Engineer: The target is the iron-binding zinc finger CDGSH type domain-containing protein from Nocardioides.

Target sequence: MSTPRPAGGRGEPAGAPSAEETGHPDVILCPGGPMLLRGDHVVTDEDGRRHRTTRPVSAVCRCGKSAIKPWCDGTHKVLPPQARP

Starting minibinder: NLQQKFIEIIENLAILGHKLDQVEQKQQQGQHQLQQEIDKLEASILSYKKEFEKLKKKSGKYSYYARIIQEMITYNLKIVKKLKKRLKKIKKNQ

Predicted structure:
């Protein structure tokens, strides 16, 4: 009689995240660039004005130089490296 | 690394999205200037789509970021279509 114990039921699906990857970030800080926000948020700017996100991901200015604050417009890319966030 | 490249694509797609929102708000500018800006933003979105498709072929291990990128591309192109439709209606009324 040969009934080996069943193989572990743990077929790891392709692309199963590691513990570090399963922490699906809602917020990502881009080096020298914006803060990325996933999902629905309200951002209060320096003047106290409230801005609701409307996109799956929004980019919030960290360099202080965007022409469309609180949102990033890419201005950080043309700043000297030492002036980037 | 592939994760950093995906994050850079996400950053740029978000920036382009905010620029699309600005175009939507610029109702007082000339229609020709708005059309040119929409076409430029669309071309940039499609360029990042092309880059993303190439990177996807190399690896599928970052499926979370790939799903985000696909969602952002779909959303940005929907807004482009909406803006083009609105501008076409304005031209017909002039």
């Amino acid at each position: 009689m040969s009934t080996p114990r069943p193989a572990g039921g743990r077929g790891e699906p392709a692309g199963a995240p590691s513990a570090e990857e399963t922490g699906h970030p809602d917020v990502i800080l881009c080096p020298g660039g914006p803060m990325l926000l996933r999902g629905d948020h309200v951002v209060t700017d320096e003047d106290g004005r409230r801005h609701r996100t409307t996109r799956p991901v929004s980019a919030v200015c960290r360099c202080g130089k965007s022409a469309i604050k609180p949102w990033c417009d890419g201005t950080h890319k043309v700043l000297p490296p030492q002036a980037r966030p | 690394n592939l994760q950093q490249k995906f994050i850079e694509i996400i950053e740029n797609l978000a920036i382009l999205g905010h620029k699309l929102d600005q175009v939507e708000q610029k109702q007082q500018q000339g229609q020709h200037q708005l059309q040119q800006e929409i076409d430029k933003l669309e071309a940039s979105i499609l360029s990042y789509k092309k880059e993303f498709e190439k990177l996807k072929k190399k690896s599928g291990k970052y499926s979370y970021y790939a799903r985000i990128i696909q969602e952002m591309i779909t959303y940005n192109l929907k807004i482009v279509k909406k803006l083009k439709k609105r501008l076409k209606k304005i031209k017909k009324n002039q």

Analyst: The structures and binding changes discussed here are computational predictions, not experimental observations.

Engineer: Binder G17, in helix 1, hydrogen-bonds through its backbone to target R55. Consider G17P. Does it raise, lower, or preserve predicted binding?

Analyst: It lowers it sharply. P17 rests against target R55, but the binder shifts, and its H18 loses a hydrogen bond to the backbone of target A59. Proline probably distorts the helix.

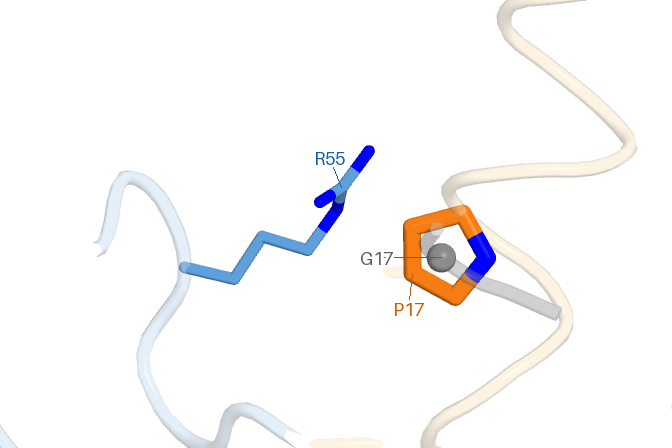
Binder G17P beside target R55, with the old residue gray, the new one orange and the target blue. In every panel, a dashed line is a polar contact in that particular model; the discussion ignores those that don't recur across predictions.

Engineer: Binder D21, also in helix 1, forms a salt bridge with target R55. Does D21W strengthen the binder's hold?

Analyst: No, predicted binding gets weaker. W21 only grazes target R55, and binder N76 loses its hydrogen bond to that arginine. Removing the charge pair is the likely cost.

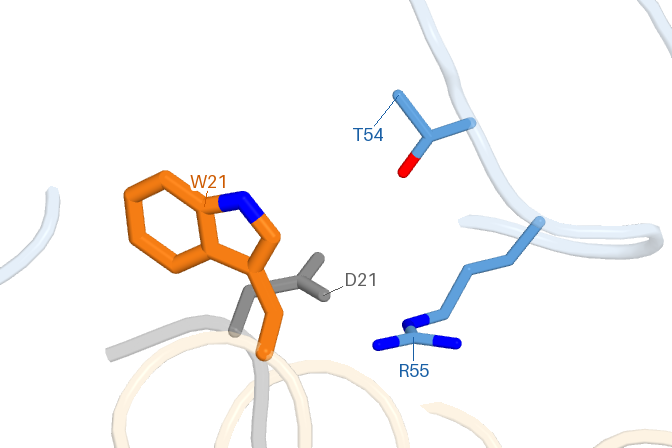
Binder D21W with target T54 and R55.

Engineer: In helix 3, binder M72 sits against target V57. With M72W, is binding tightened or loosened?

Analyst: Loosened, by the look of the prediction. W72 touches target V57 and R55, and binder D21 gains a hydrogen bond to target T54. These added contacts don't explain the decline.

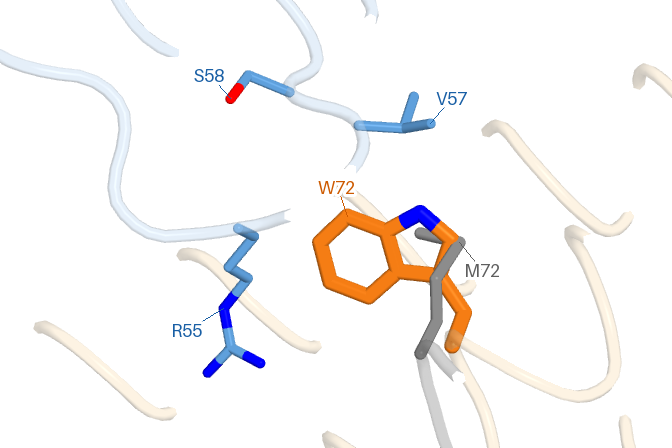
Binder M72W with target R55, V57 and S58.

Engineer: Binder H18, in helix 1, lies against target S58, A59 and W71 and hydrogen-bonds to the A59 backbone. Is the H18I variant a weaker or stronger partner?

Analyst: Much weaker, the model suggests. I18 gives up all those contacts and touches target I68 instead. Isoleucine has neither a flat ring nor a hydrogen-bonding side chain, and this site may need both.

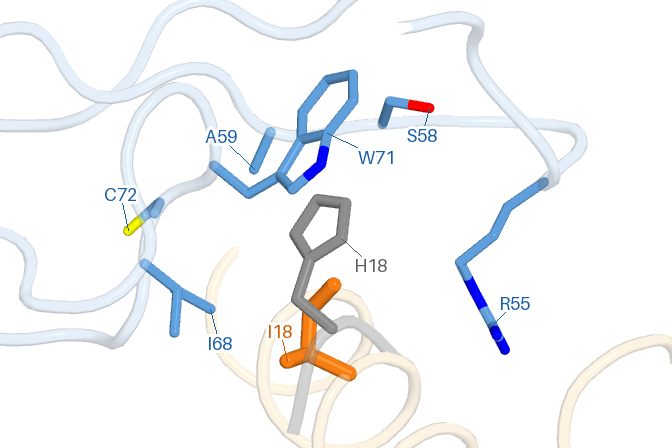
Binder H18I with target S58, A59, I68 and W71.

Engineer: Binder Q35, in helix 2, makes no lasting contact with the target. Consider Q35E. Does predicted binding rise, fall, or hold?

Analyst: It rises, and this variant replaces the starting design as the incumbent. E35 has no consistent target contact either, so contacts offer no explanation. Longer-range electrostatics or helix stability might contribute.

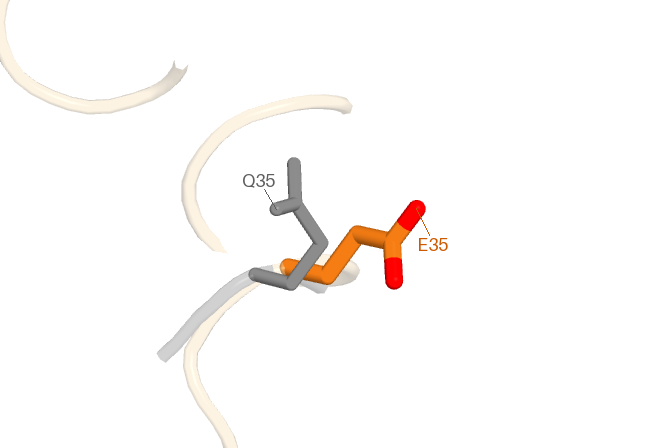
Binder Q35E, with no target residue near enough to draw.

Engineer: With E35 in place, binder H18 still meets target S58, A59 and W71. Does H18N strengthen the hold?

Analyst: No, computed binding gets far weaker. N18 hydrogen-bonds to the backbones of target A59 and C72 and touches W71, but no longer packs against S58 and A59. Since isoleucine also falls short, histidine's combination of ring shape and polarity seems to matter.

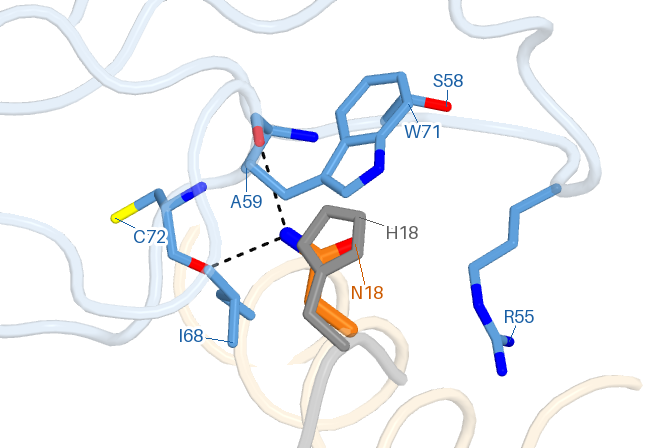
Binder H18N with target S58, A59, W71 and C72.

Engineer: Binder D21 retains its salt bridge to target R55. With D21W on the E35 incumbent, is binding tightened or loosened?

Analyst: Greatly loosened, going by the model. W21 now leans on target T54, while target R55 loses both the salt bridge and its hydrogen bond to binder N76. Again, bulk seems a poor replacement for charge.

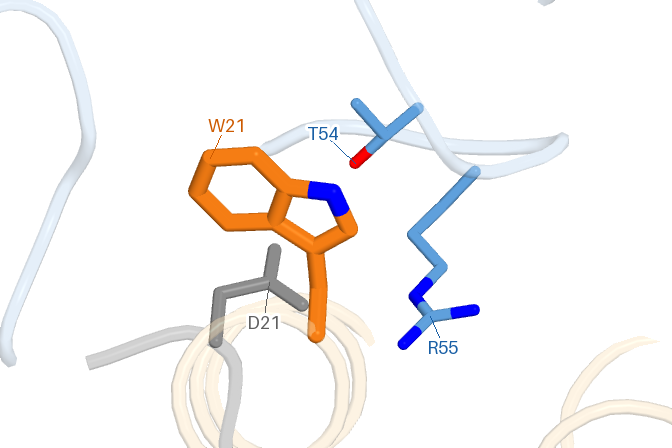
Binder D21W near target T54 and R55.

Engineer: D21T puts a small polar residue in place of that salt-bridging aspartate. Is this variant a weaker or stronger partner?

Analyst: Weaker, as predicted here. T21 hydrogen-bonds to target R55, and binder H18 loses its packing against target A59. A neutral hydroxyl probably replaces only part of what the carboxylate offers arginine.

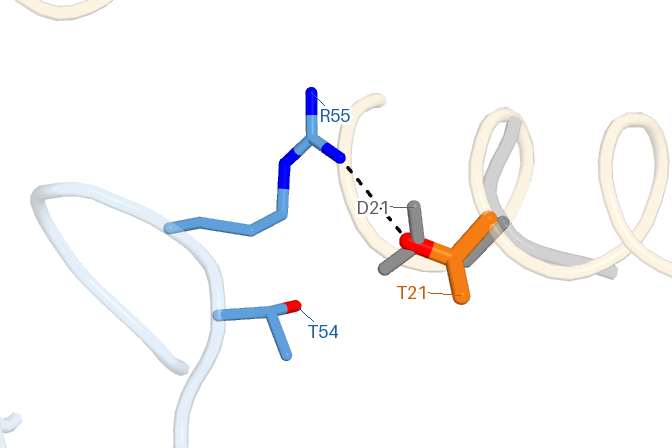
Binder D21T with target T54 and R55.

Engineer: Binder Y75, in helix 3, hydrogen-bonds to the backbone of target T54 and lies against R55 and P56. Consider Y75D. Does it raise, lower, or preserve binding?

Analyst: It raises predicted binding, so the incumbent now carries Q35E and Y75D. D75 forms a salt bridge with target R55 and still touches P56. Binder D21 gains a hydrogen bond to target T54, and binder I79 meets the arginine. A second acid beside target R55 plausibly outweighs the hydrogen bonds that binder G17 and N76 no longer make to it.

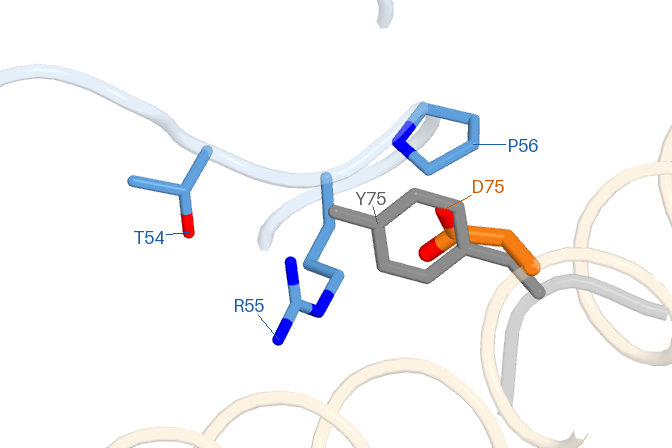
Binder Y75D with target T54, R55 and P56.

Engineer: Binder Y65, in helix 3, only brushes target P25 and I28. Does Y65D strengthen the hold?

Analyst: No, binding is predicted to be far weaker. The variant cannot be placed reliably on the target, so its contacts are unknown. Aspartate may suit those nonpolar neighbors poorly, or the ring may support the binder's fold.

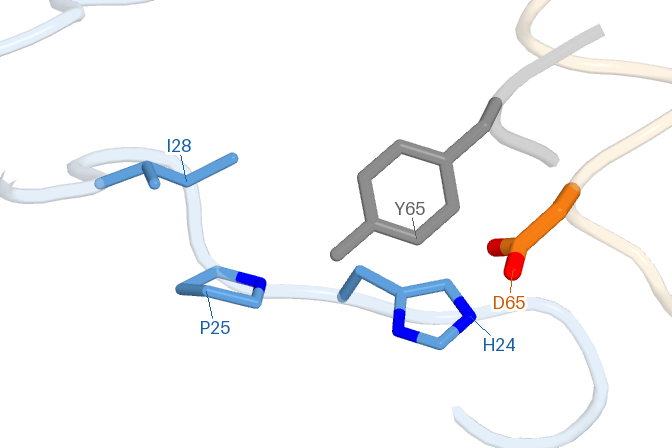
Binder Y65D overlaid on the incumbent's pose, with target H24, P25 and I28.

Engineer: Y65F removes just the hydroxyl from that lightly touching tyrosine. Is binding tightened or loosened?

Analyst: Seemingly neither, in the model, so the incumbent keeps Y65. F65 settles against target P25 and I28. Taken with the aspartate result, this suggests that the ring matters and the hydroxyl is dispensable.

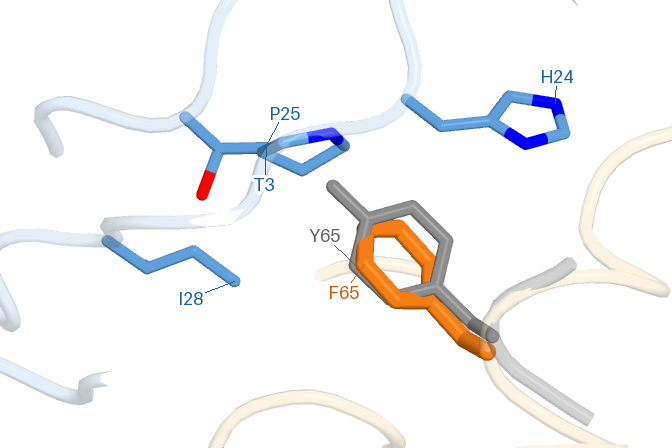
Binder Y65F with target H24, P25 and I28.

Engineer: Binder A14, in helix 1, rests on target V57. Is the A14L variant a weaker or stronger partner?

Analyst: Far weaker, it appears from the prediction. L14 contacts target A59 instead, the binder moves, and its E11 comes away from target C30 and P34. Leucine is probably too large for the space.

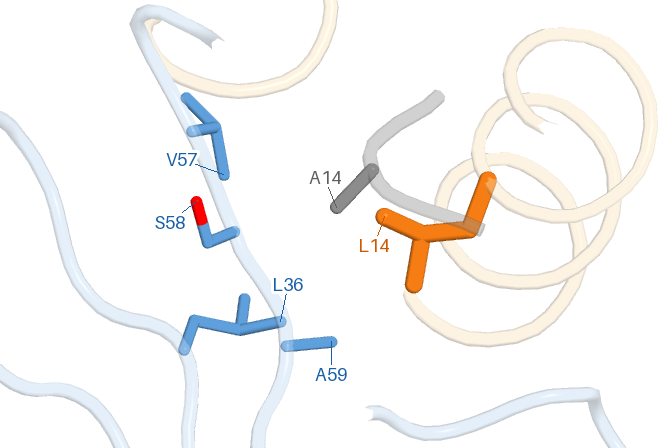
Binder A14L with target L36, V57, S58 and A59.

Engineer: Next door, binder I15 touches target C72 and D73. Consider I15Y. Does it raise, lower, or preserve binding?

Analyst: It lowers computed binding substantially. Y15 keeps target D73 but trades C72 for I68. Binder I10 and A14 both lose target V57, and binder H18 loses target S58. The larger ring seems to disturb how helix 1 sits.

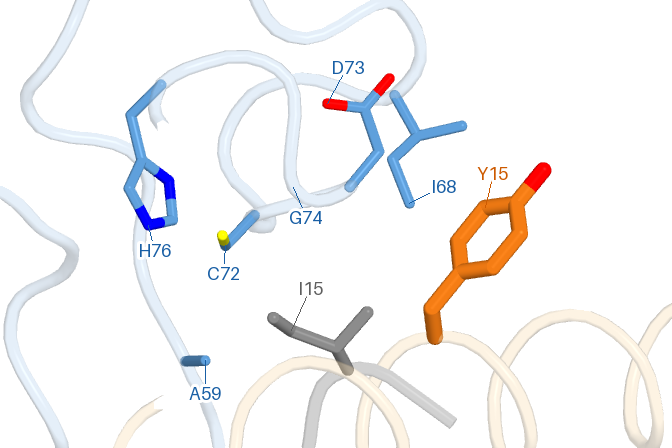
Binder I15Y with target I68, C72 and D73.

Engineer: Binder N76, in helix 3, now makes only glancing contact with target R55. Does N76F strengthen the hold?

Analyst: No, expected binding drops steeply. No dependable bound arrangement emerges, so contacts can't tell us why. Phenylalanine might crowd the arginine or the binder's own helices.

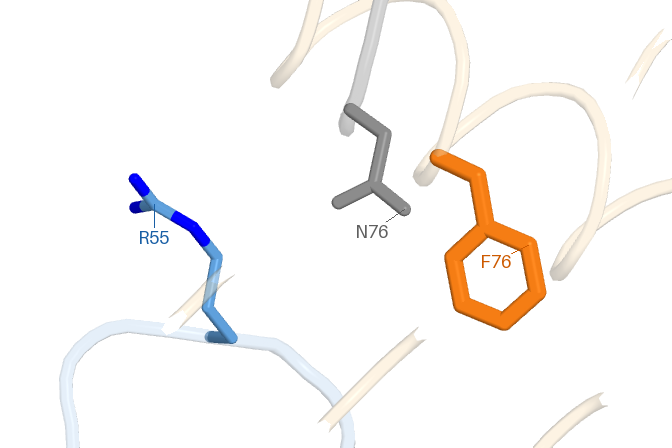
Binder N76F overlaid on the incumbent's pose, with target R55.

Engineer: Binder D21 now has both a hydrogen bond to target T54 and a salt bridge to R55. With D21R, is binding tightened or loosened?

Analyst: Loosened a great deal, by the prediction. R21 touches target T54 but makes neither bond, and its positive charge probably repels target R55. Tryptophan, threonine and arginine together point to a need for negative charge here.

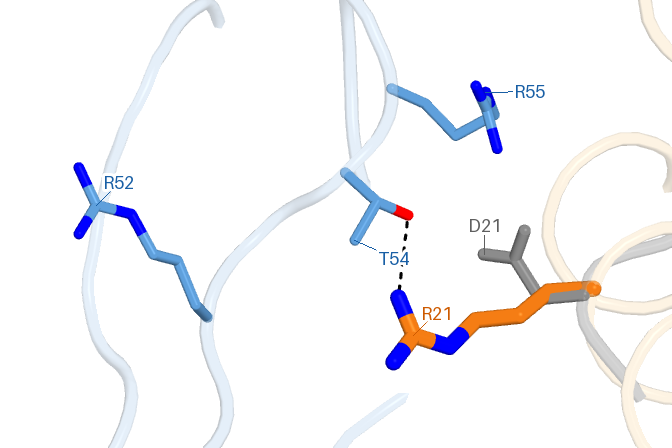
Binder D21R with target R52, T54 and R55.

Engineer: Binder E11, in helix 1, lies against target C30, P34 and L36 and hydrogen-bonds to H76. Is the E11K variant a weaker or stronger partner?

Analyst: Weaker, as modelled. K11 keeps the packing, but loses the hydrogen bond and puts a positive charge near target K77. Its carbon chain apparently fits, while its charged tip does not.

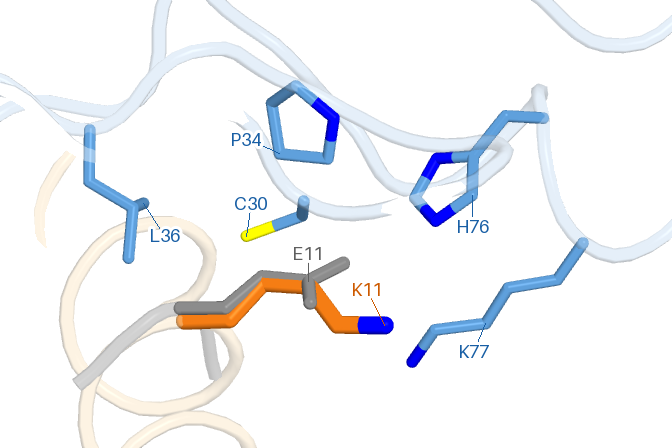
Binder E11K with target C30, P34, L36, H76 and K77.

Engineer: Binder Y64, in helix 3, contacts target H24. Consider Y64T. Does it raise, lower, or preserve binding?

Analyst: It roughly preserves predicted binding, and the incumbent stays. T64 still touches target H24, which suggests that this contact doesn't require an aromatic ring.

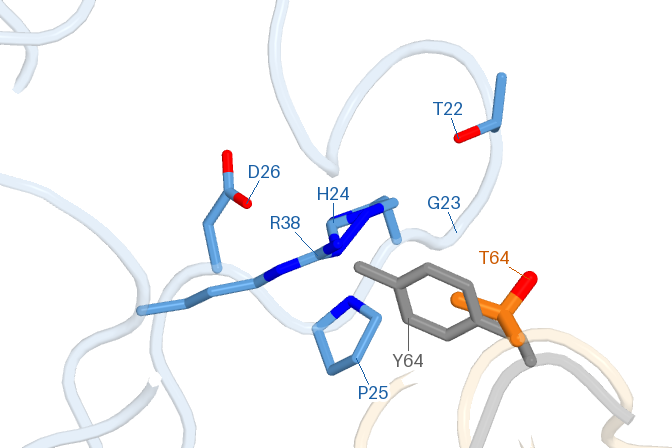
Binder Y64T with target H24, P25 and R38.

Engineer: Which design is best overall?

Analyst: The incumbent with Q35E and Y75D. It is predicted to bind far better than the starting design, and its interface is modelled with confidence.

Final sequence: NLQQKFIEIIENLAILGHKLDQVEQKQQQGQHQLEQEIDKLEASILSYKKEFEKLKKKSGKYSYYARIIQEMITDNLKIVKKLKKRLKKIKKNQ

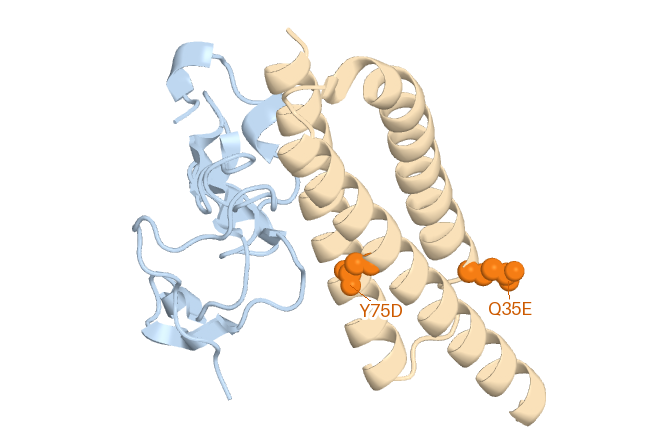
The final complex, with the target pale blue, the binder pale orange, and the Q35E and Y75D side chains as orange spheres.

Engineer: What does this target want from a binder?

Analyst: The predictions favor acids facing its arginines: binder D21 and D75 both pair with target R55. Binder E71 likewise pairs with target R38, though no variant tests it.

Along binder helix 1, they favor a close fit. That means glutamate at 11 near target H76 and K77, a small alanine at 14 against target V57, and isoleucine at 15 against target C72 and D73. Histidine at 18 supplies both ring packing and a hydrogen bond to the backbone of target A59.

Elsewhere on the binder, they favor an aromatic ring at 65, methionine over tryptophan at 72, and glutamate over glutamine at 35, outside the interface. Position 64 accepts tyrosine or threonine. They disfavor proline at 17, aspartate at 65, positive charge at 11 or 21, and extra bulk at 14, 15 or 76.